Scientist: The target is an SseB protein N-terminal domain-containing protein from Nocardia.

Target sequence: MSDTDGRDTLRSEIHAFYAGFGQPEALQAAFRQAALFVPVTDEERVTISHLGGIDWLCAFTSIEEYARFMMTRGYLTEGGIEAEREYRYHTLSGWRLLDYAESRDQPTGVAVDIIGSTPMAFPPEVTE

Starting nanobody sequence: EVQLVESGGGLVQAGGSLRLSCVASGINIGNNMMAWYRQPPGNERDWVATIAGGSTLYADSVKGRFTVSRDNAKNTLYLQMNSLEPEDTATYYCWDFRHMIWGQGTLVTVSS

A model of the two together, with the target as the first chain:
């Protein structure tokens, strides 16, 4: 059985969570290990979305989920979506996304597959 | 016209209990990922608890004391808070992740 990039494992844990069989530690471990598609700017910086007073790093388990996110954002801005538009992204592990989020001055969480049927958020943690 | 409205906050002595409600209108909460956050005076919003589908997650600081639940027939999310401590003093917000909206918040003050 191939374990290519951990994205299938993460999707399985998210689905189990929604089905009521979720194991929080397994979900967090699967997220940390998964290599996720992460949008970047033209300057190769990770894209940040500010929503509800929190900065969000949006990450995706597939190119299809990333494309869905981009199409929905374009749809909401009245400009439409270019089907051929180049999607700039890097592949980063959940572990590296959490490190980046913790390095920021503002509270920053990670949102996975935010437009999909089973999105999952890993909100900023507060430590003493 | 999507709205979340929190209620049930108030003043309570340490050791006491409160139940917060978050009523949704303009959307069906269903099995959506929803969360409770709190904002202590002068501080950033802190995550408290999440419900998604049939599973829940809690911040370590509230485990065993707080319980999140929902009633889809009433389109309402709940936070049952037991064994309250002064450190739980905050404005409590519910969040619907799918629609990216907050409620206006309900203030909880826990006195010693």
């Amino acid at each position: 059985m191939s374990d290519t990039d951990g994205r299938d494992t993460l999707r399985s844990e998210i689905h189990a969570f929604y089905a009521g069989f979720g194991q929080p530690e397994a979900l967090q471990a699967a997220f940390r290990q998964a290599a996720l598609f992460v949008p970047v700017t033209d300057e190769e910086r990770v894209t940040i979305s500010h929503l509800g007073g929190i900065d969000w790093l949006c990450a995706f388990t597939s190119i299809e989920e990333y494309a869905r996110f981009m199409m929905t954002r374009g749809y909401l801005t009245e400009g439409g979506i270019e089907a051929e538009r180049e999607y700039r992204y890097h592949t980063l592990s959940g572990w590296r996304l959490l490190d980046y989020a913790e390095s920021r001055d503002q509270p920053t969480g990670v949102a996975v597959d935010i437009i999909g049927s089973t999105p999952m958020a890993f909100p900023p943690e507060v430590t003493e | 016209e999507v709205q979340l409205v929190e209620s049930g906050g108030g003043l309570v002595q340490a050791g006491g209990s409160l139940r917060l409600s978050c009523v949704a209108s303009g959307i069906n909460i269903g099995n959506n990922m929803m969360a409770w956050y709190r904002q202590p005076p002068g501080n950033e919003r802190d995550w408290v608890a999440t419900i998604a589908g049939g599973s829940t997650l809690y911040a370590d600081s509230v485990k065993g004391r707080f319980t999140v639940s929902r009633d889809n027939a009433k389109n309402t999310l709940y936070l049952q808070m037991n064994s309250l401590e002064p450190e739980d003093t905050a404005t409590y917000y519910c969040w619907d992740f799918r629609h990216m909206i907050w409620g206006q918040g309900t203030l909880v003050t826990v006195s010693s």

All structures and binding effects here are computed rather than measured, so they may be mistaken.

Numbering sequentially along each chain, what does A52G in the binder's CDR2 do?

Colleague: It is predicted to weaken binding. The binder's A52 rests against target F17 and Y18, and with glycine the model finds no dependable binding arrangement. Losing the methyl group probably removes a small hydrophobic contact and may loosen the loop. The starting design remains the parent sequence.

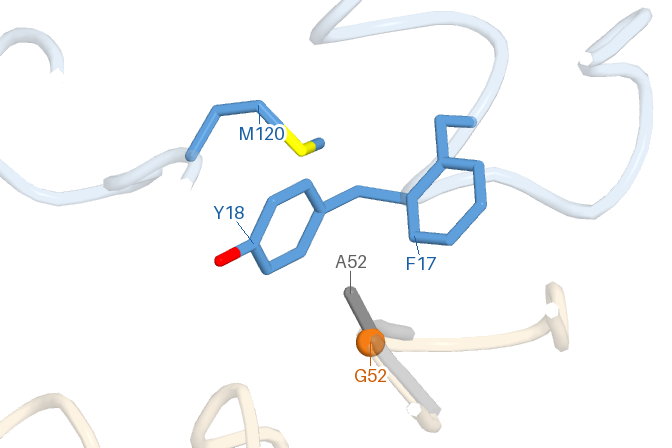
Binder replacement A52G is shown near target F17, Y18 and M120, with the old side chain gray, the new one orange and target residues blue. Dashes in these pictures mark polar contacts in a single prediction; some don't hold up in repeat predictions, and the text doesn't count them.

Scientist: What about S55G in CDR2 together with M100I in CDR3?

Colleague: Predicted binding is improved, and both replacements enter the parent sequence. Glycine keeps the main-chain hydrogen bond to target F17 but gives up serine's packing against that residue and its additional bonds to the backbone of target F17 and G22. Isoleucine retains methionine's contact with target L51 but not I114. Elsewhere, binder F97, R98 and W102 lose contacts with target P119, S117 and I54, respectively. These losses don't explain the gain, and neither replacement can be credited alone.

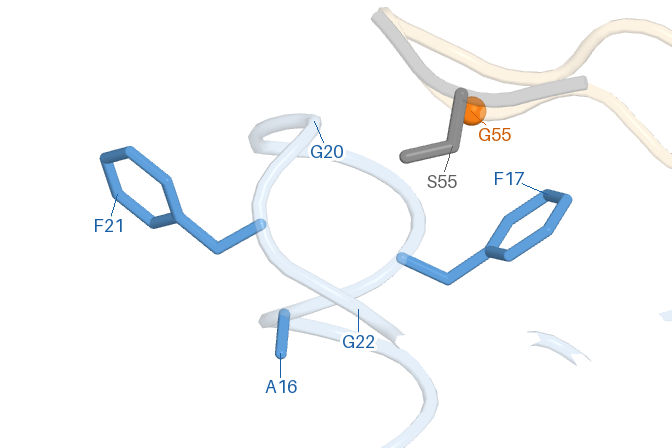
Binder S55G is shown with target A16, F17, G20, F21 and G22.

Scientist: How do F97Y and R98K fare in CDR3?

Colleague: The calculation favors the pair, so both are carried forward. Binder F97 touches target W56, A111 and I114, whereas tyrosine touches W56 and A121, keeping an aromatic ring beside the tryptophan. Binder R98 donates a hydrogen bond to the backbone of target G116, while lysine has no lasting contact. That bond appears dispensable, though this round cannot separate the two effects.

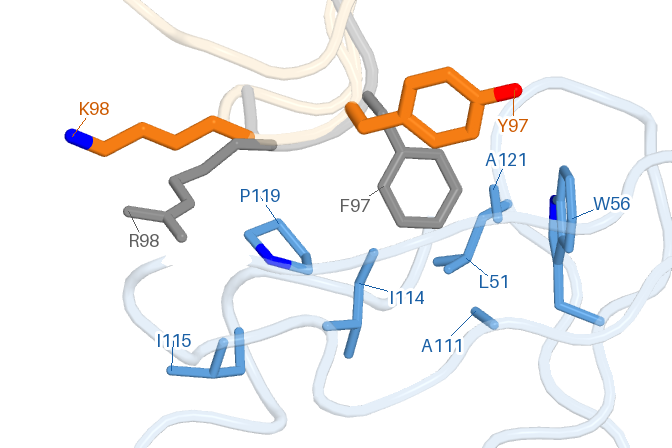
Binder F97Y and R98K are shown with target residues including W56, A111, I114 and A121.

Scientist: Back in CDR2, what happens with A52P and G54Q?

Colleague: This variant is much less likely to bind, by the model, and is set aside. In the parent sequence, A52 lies against target F17 and Y18, and G54 forms a main-chain hydrogen bond with target Y18. The variant has no reliable placement. Proline restricts the backbone and could distort the loop, but glutamine may contribute too.

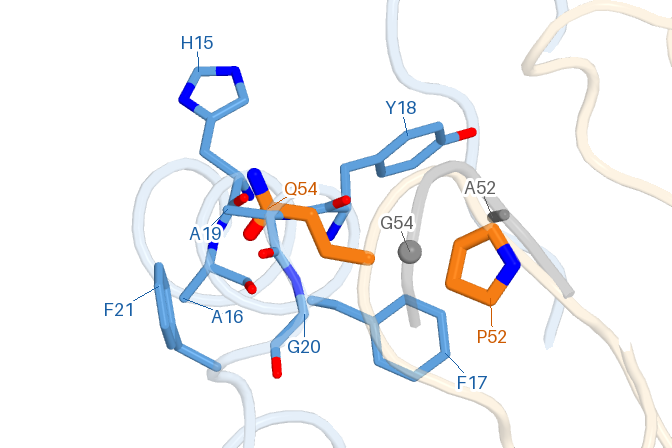
Binder A52P and G54Q are overlaid on the parent's pose near target F17, Y18 and A19.

Scientist: And G53L with G54S, in the same loop?

Colleague: They are expected to reduce affinity sharply, so neither is kept. Binder G53 only grazes target Y18, while binder G54 hydrogen-bonds to its backbone. With both replaced, the model cannot settle on a complex. Glycine permits turns that other residues find difficult, so the loop may no longer adopt the shape it needs.

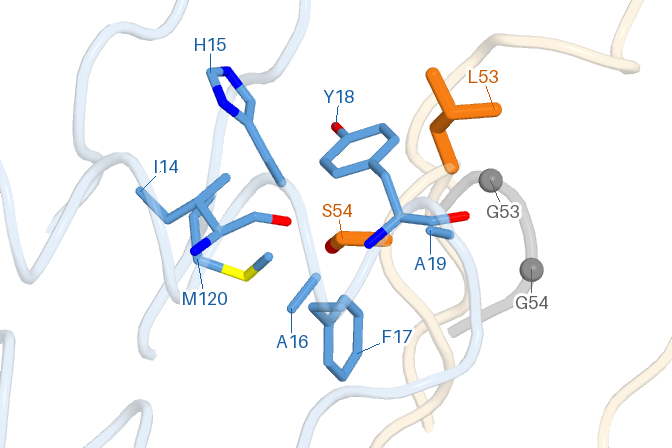
Binder G53L and G54S are overlaid on the parent's pose near target F17, Y18 and A19.

Scientist: What does Y97F do by itself?

Colleague: Predicted binding is reduced, and tyrosine stays. Phenylalanine preserves the contacts with target W56 and A121 and even adds I114, so the contacts don't account for the decline. The only chemical difference is tyrosine's hydroxyl, which may suit a partly exposed edge of this hydrophobic patch, although no hydrogen bond to the target appears for it.

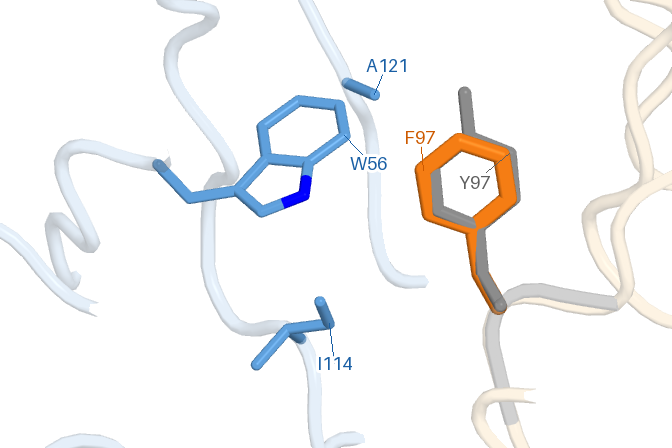
Binder Y97F is shown with target W56, I114 and A121.

Scientist: Suppose G55W is combined with Y97V?

Colleague: The calculation strongly disfavors that, and the parent sequence stands. Binder G55 bonds to the main chain of target F17, and binder Y97 lies against target W56 and A121. No trustworthy complex emerges for the variant. Tryptophan could crowd a close backbone approach, while valine could be too short to replace the ring.

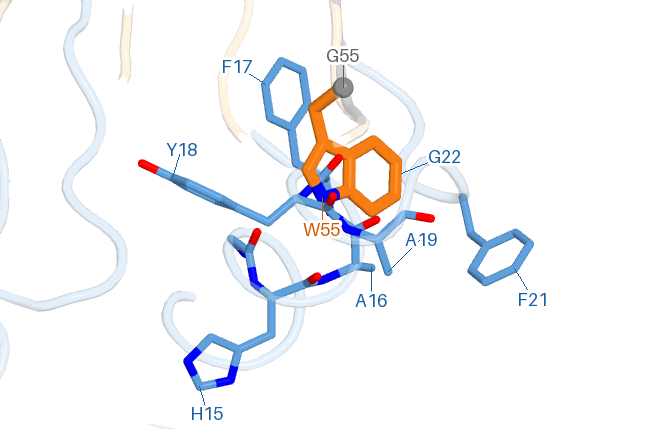
Binder G55W is overlaid on the parent's pose near target A16, F17, Y18 and F21.

Scientist: What is the effect of G54L alone?

Colleague: It is expected to enhance affinity and joins the parent sequence. Leucine keeps glycine's main-chain hydrogen bond with target Y18 and adds a contact with target A19. The likely benefit is that it covers a small nonpolar surface without disturbing the backbone pairing. It also shows that binder position 54 need not be glycine.

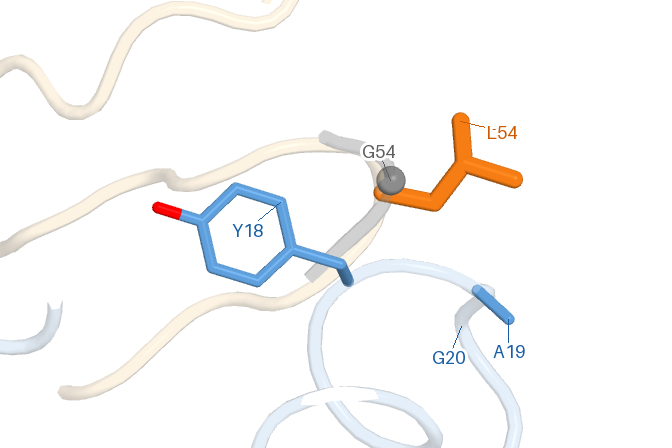
Binder G54L is shown with target Y18, A19 and G20.

Scientist: How about L54I with W95F, at the base of CDR3?

Colleague: Together they are predicted to weaken binding, and are not retained. Isoleucine keeps the bond to target Y18 and the contact with A19, and also reaches G20. Phenylalanine sits against target G52, as tryptophan does. With no contact lost, the cause is unclear. Branching near the backbone might suit position 54 less well, or the smaller ring might cover less surface.

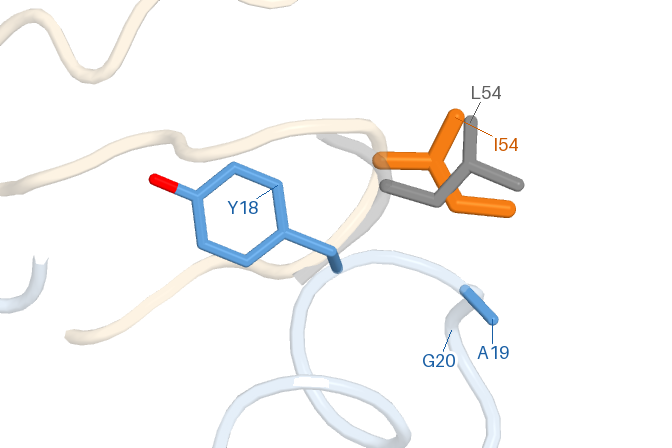
Binder L54I is shown with target Y18, A19 and G20.

Scientist: What comes of M33Q in CDR1, paired with L54G?

Colleague: Predicted binding is greatly reduced, so the parent sequence keeps M33 and L54. Methionine contacts target P119, M120 and A121. Glutamine loses P119 but gains a hydrogen bond to the backbone of A121. Glycine at 54 keeps the bond to target Y18 and gives up A19, undoing the earlier gain. Burying a polar amide against nonpolar residues may add a cost that the new bond does not repay.

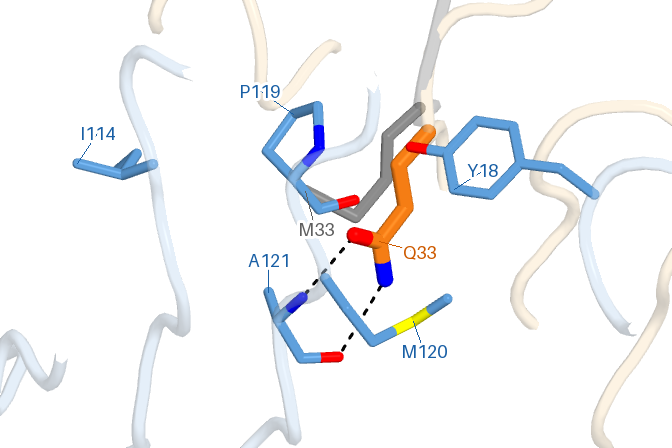
Binder M33Q is shown with target Y18, I114, P119, M120 and A121.

Scientist: And two aromatic replacements in CDR2, G53Y and L54F?

Colleague: By the model, the nanobody becomes far less likely to bind, and both are dropped. The parent's G53 brushes target Y18, and its L54 bonds to Y18 and touches A19. The variant cannot be placed with any certainty. Two neighboring rings may be too bulky where the backbones meet, though their separate effects are unknown.

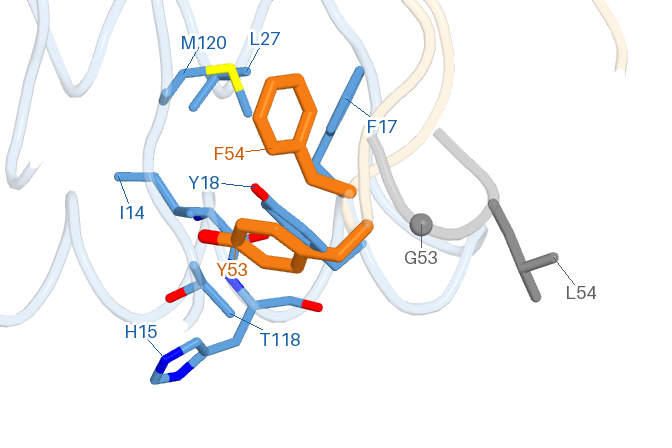
Binder G53Y and L54F are overlaid on the parent's pose near target F17, Y18 and M120.

Scientist: What does the model make of G55L with I100A?

Colleague: The pair is heavily disfavored by the calculation and is not adopted. Binder G55 supplies the backbone bond to target F17, while binder I100 now makes only glancing contact with target L51 and G52. The variant yields no convincing complex. Since I100 touches so little, crowding by leucine seems the likelier cause, but alanine could also affect the shape of CDR3.

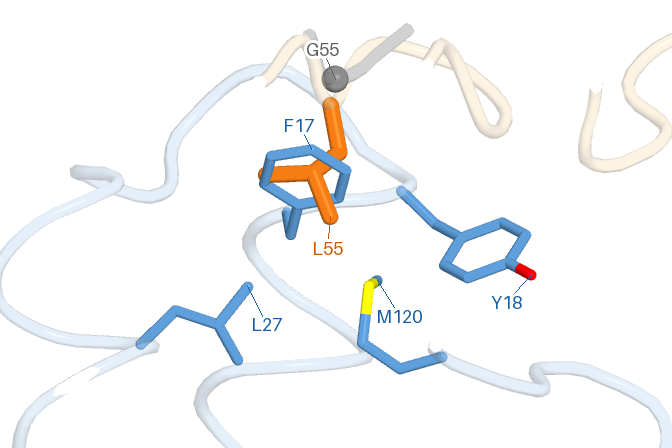
Binder G55L is overlaid on the parent's pose near target F17, Y18, L27 and M120.

Scientist: What about L57E, further along CDR2?

Colleague: That is predicted to weaken binding substantially, so leucine remains. Binder L57 lies against both target F17 and P24, while glutamate keeps only F17. A phenyl ring and a proline offer a carboxylate nothing in return for the water it sheds, which suggests that this spot needs a hydrophobic side chain.

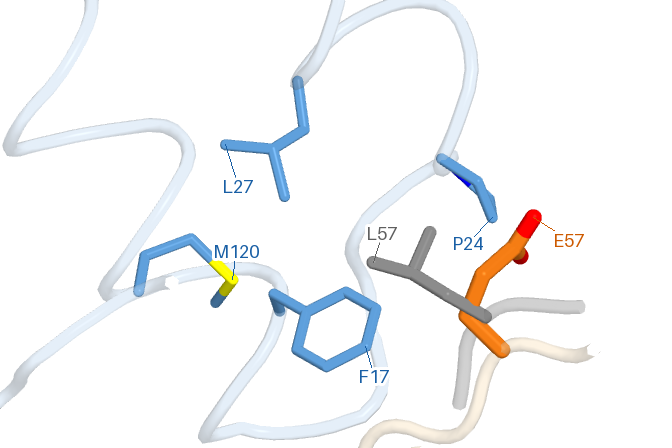
Binder L57E is shown with target F17, P24, L27 and M120.

Scientist: How does G55S do alongside Y97W?

Colleague: The combination is expected to reduce affinity, and the parent sequence stays as it is. Serine touches target F17 and hydrogen-bonds to its backbone, but the bond between the two main chains is gone. Tryptophan keeps target W56 and A121 and adds A111 and I114. Both residues can be accommodated, yet the broader contact brings no net gain. The altered CDR2 bonding may be responsible, or the larger ring may fit less comfortably.

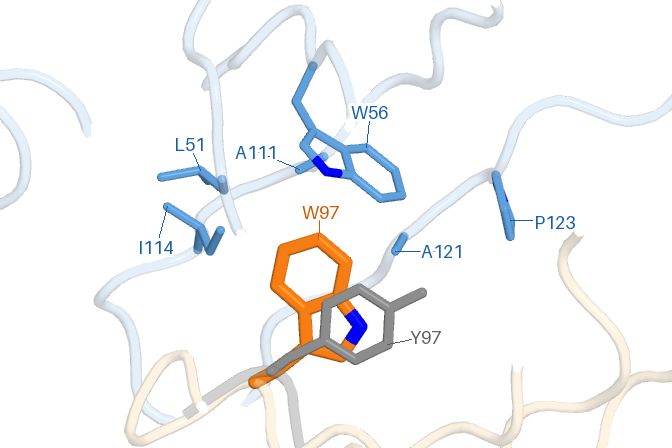
Binder Y97W is shown with target residues including W56, A111, I114 and A121.

Scientist: And G55F with Y97R?

Colleague: Predicted binding is severely reduced, and neither carries forward. The parent's bond from G55 to target F17 and its Y97 contacts with target W56 and A121 give way to an uncertain arrangement. Phenylalanine adds bulk at the backbone pairing, and arginine brings a charge to a largely nonpolar patch. Either could be enough.

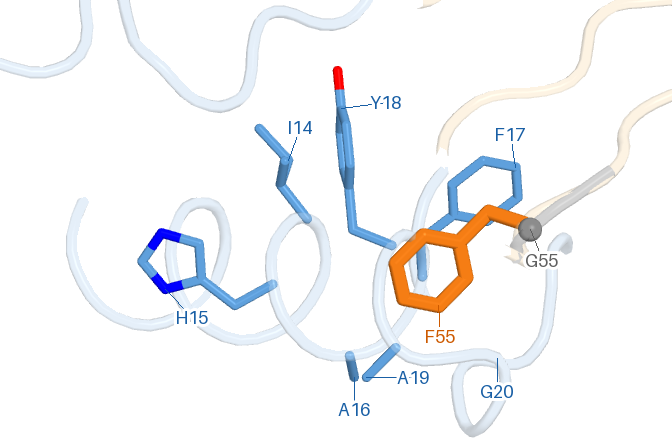
Binder G55F is overlaid on the parent's pose near target A16, F17, Y18 and A19.

Scientist: What happens with G55M as the only replacement?

Colleague: It makes the design much less likely to bind, by the model, so glycine stays. Where glycine bonds to the main chain of target F17, methionine leaves the complex unresolved. Even a flexible side chain is enough to do this. Given the rounds with tryptophan, leucine and phenylalanine here, and the defined complexes with glycine and serine, I infer that binder position 55 must be small.

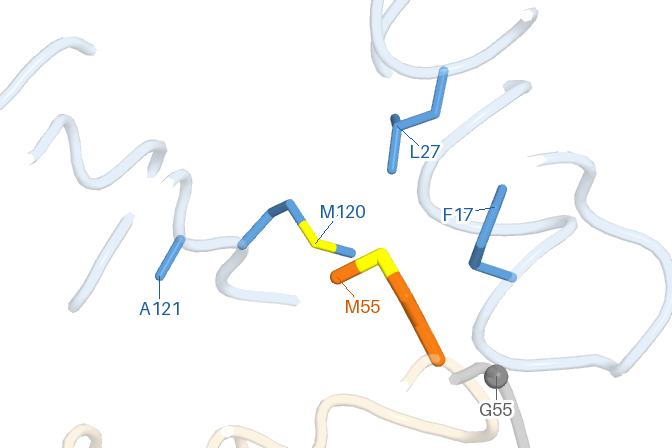
Binder G55M is shown with target F17, L27, M120 and A121.

Scientist: What if L54I is paired with W95L?

Colleague: The calculation disfavors this by a wide margin, and it is discarded. Isoleucine again bonds to target Y18 and touches A19 and G20. Leucine at 95 loses tryptophan's contact with target G52 and only skims L51. Binder R45 now meets target G52, while binder W102 loses its hydrogen bond to that glycine and its contact with target I54. The earlier L54I round differs only in having phenylalanine at 95 and suffers less, so an aromatic ring there probably supports this whole edge of the interface.

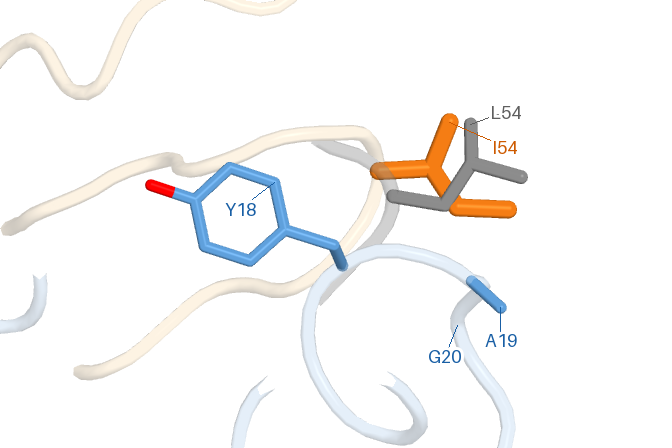
Binder L54I is shown beside target Y18, A19 and G20.

Scientist: How does L54W fare?

Colleague: It is expected to reduce affinity greatly, and leucine is retained. Leucine bonds to the backbone of target Y18 and covers A19, but tryptophan gives no credible placement. Since glycine, leucine and isoleucine can all keep that bond, the large indole probably exceeds the available room. The round containing L54F is consistent with that reading.

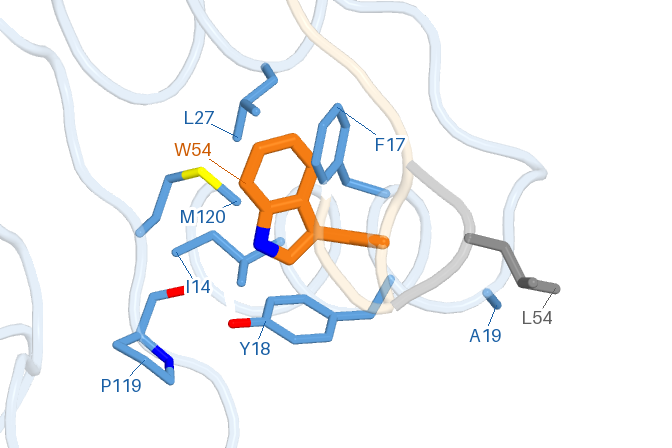
Binder L54W is overlaid on the parent's pose near target F17, Y18, A19 and M120.

Scientist: What about Y97I and I100L in CDR3?

Colleague: They are predicted to weaken binding markedly and are not taken up. Isoleucine at 97 touches target I114 in place of W56 and A121. Leucine at 100 makes firmer contact with target L51 than isoleucine does. Meanwhile, binder W95 trades target G52 for W56, and binder M33 loses target P119. Removing the ring at 97 may let its neighbors shift, although I100L could share the responsibility.

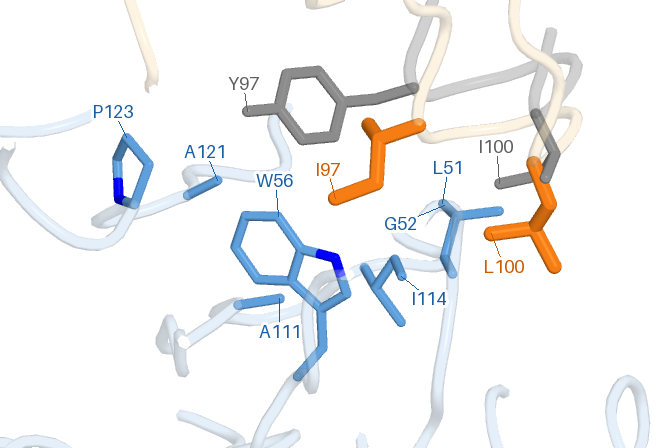
Binder Y97I and I100L are shown with target residues including L51, G52, W56, I114 and A121.

Scientist: Which design comes out best overall?

Colleague: The one carrying G54L, S55G, F97Y, R98K and M100I. Its predicted binding is greatly improved over the starting design, and its interface is modelled with confidence.

Final sequence: EVQLVESGGGLVQAGGSLRLSCVASGINIGNNMMAWYRQPPGNERDWVATIAGLGTLYADSVKGRFTVSRDNAKNTLYLQMNSLEPEDTATYYCWDYKHIIWGQGTLVTVSS

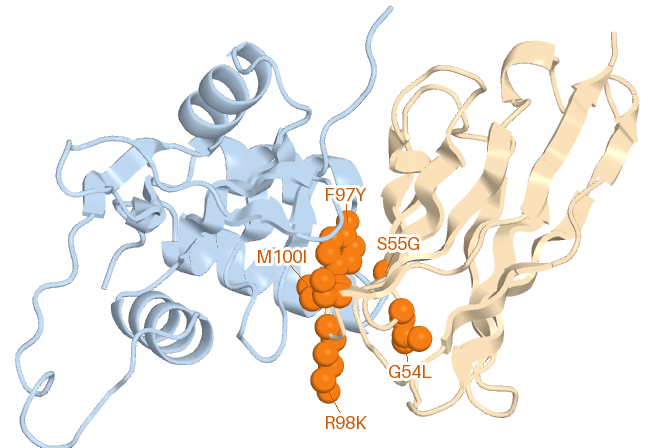
The whole final complex is shown with the target pale blue, the binder pale orange and side chains that differ from the start as orange spheres.

Scientist: So what does this target want from a binder?

Colleague: The predictions favor a CDR2 whose backbone pairs with target F17 and Y18 through binder positions 55 and 54. That goes with alanine at 52, glycine at 55, leucine at 54 over target A19, and a hydrophobic L57 against target F17 and P24. Glycine is the cautious choice at 53, although it is only ever replaced alongside its neighbor.

Elsewhere they favor an aromatic residue at binder 97, preferably tyrosine, against target W56 and A121, and an aromatic at 95 beside target G52. Binder M33 supplies nonpolar contact with target P119, M120 and A121. In the framework, W102 bonds to target G52 and joins Y37 against target I54, while W47 meets target P123 and E125. Binder D60 lies near the like-charged target E125, but none of these framework positions is varied.

The calculations argue against bulk at binder 55, a large ring at 54, glycine at 52 and a negative charge at 57, and less directly against a polar residue at 33 or losing the rings at 95 and 97. Added contacts alone are a poor guide, since several variants gain them and are still predicted to bind more weakly.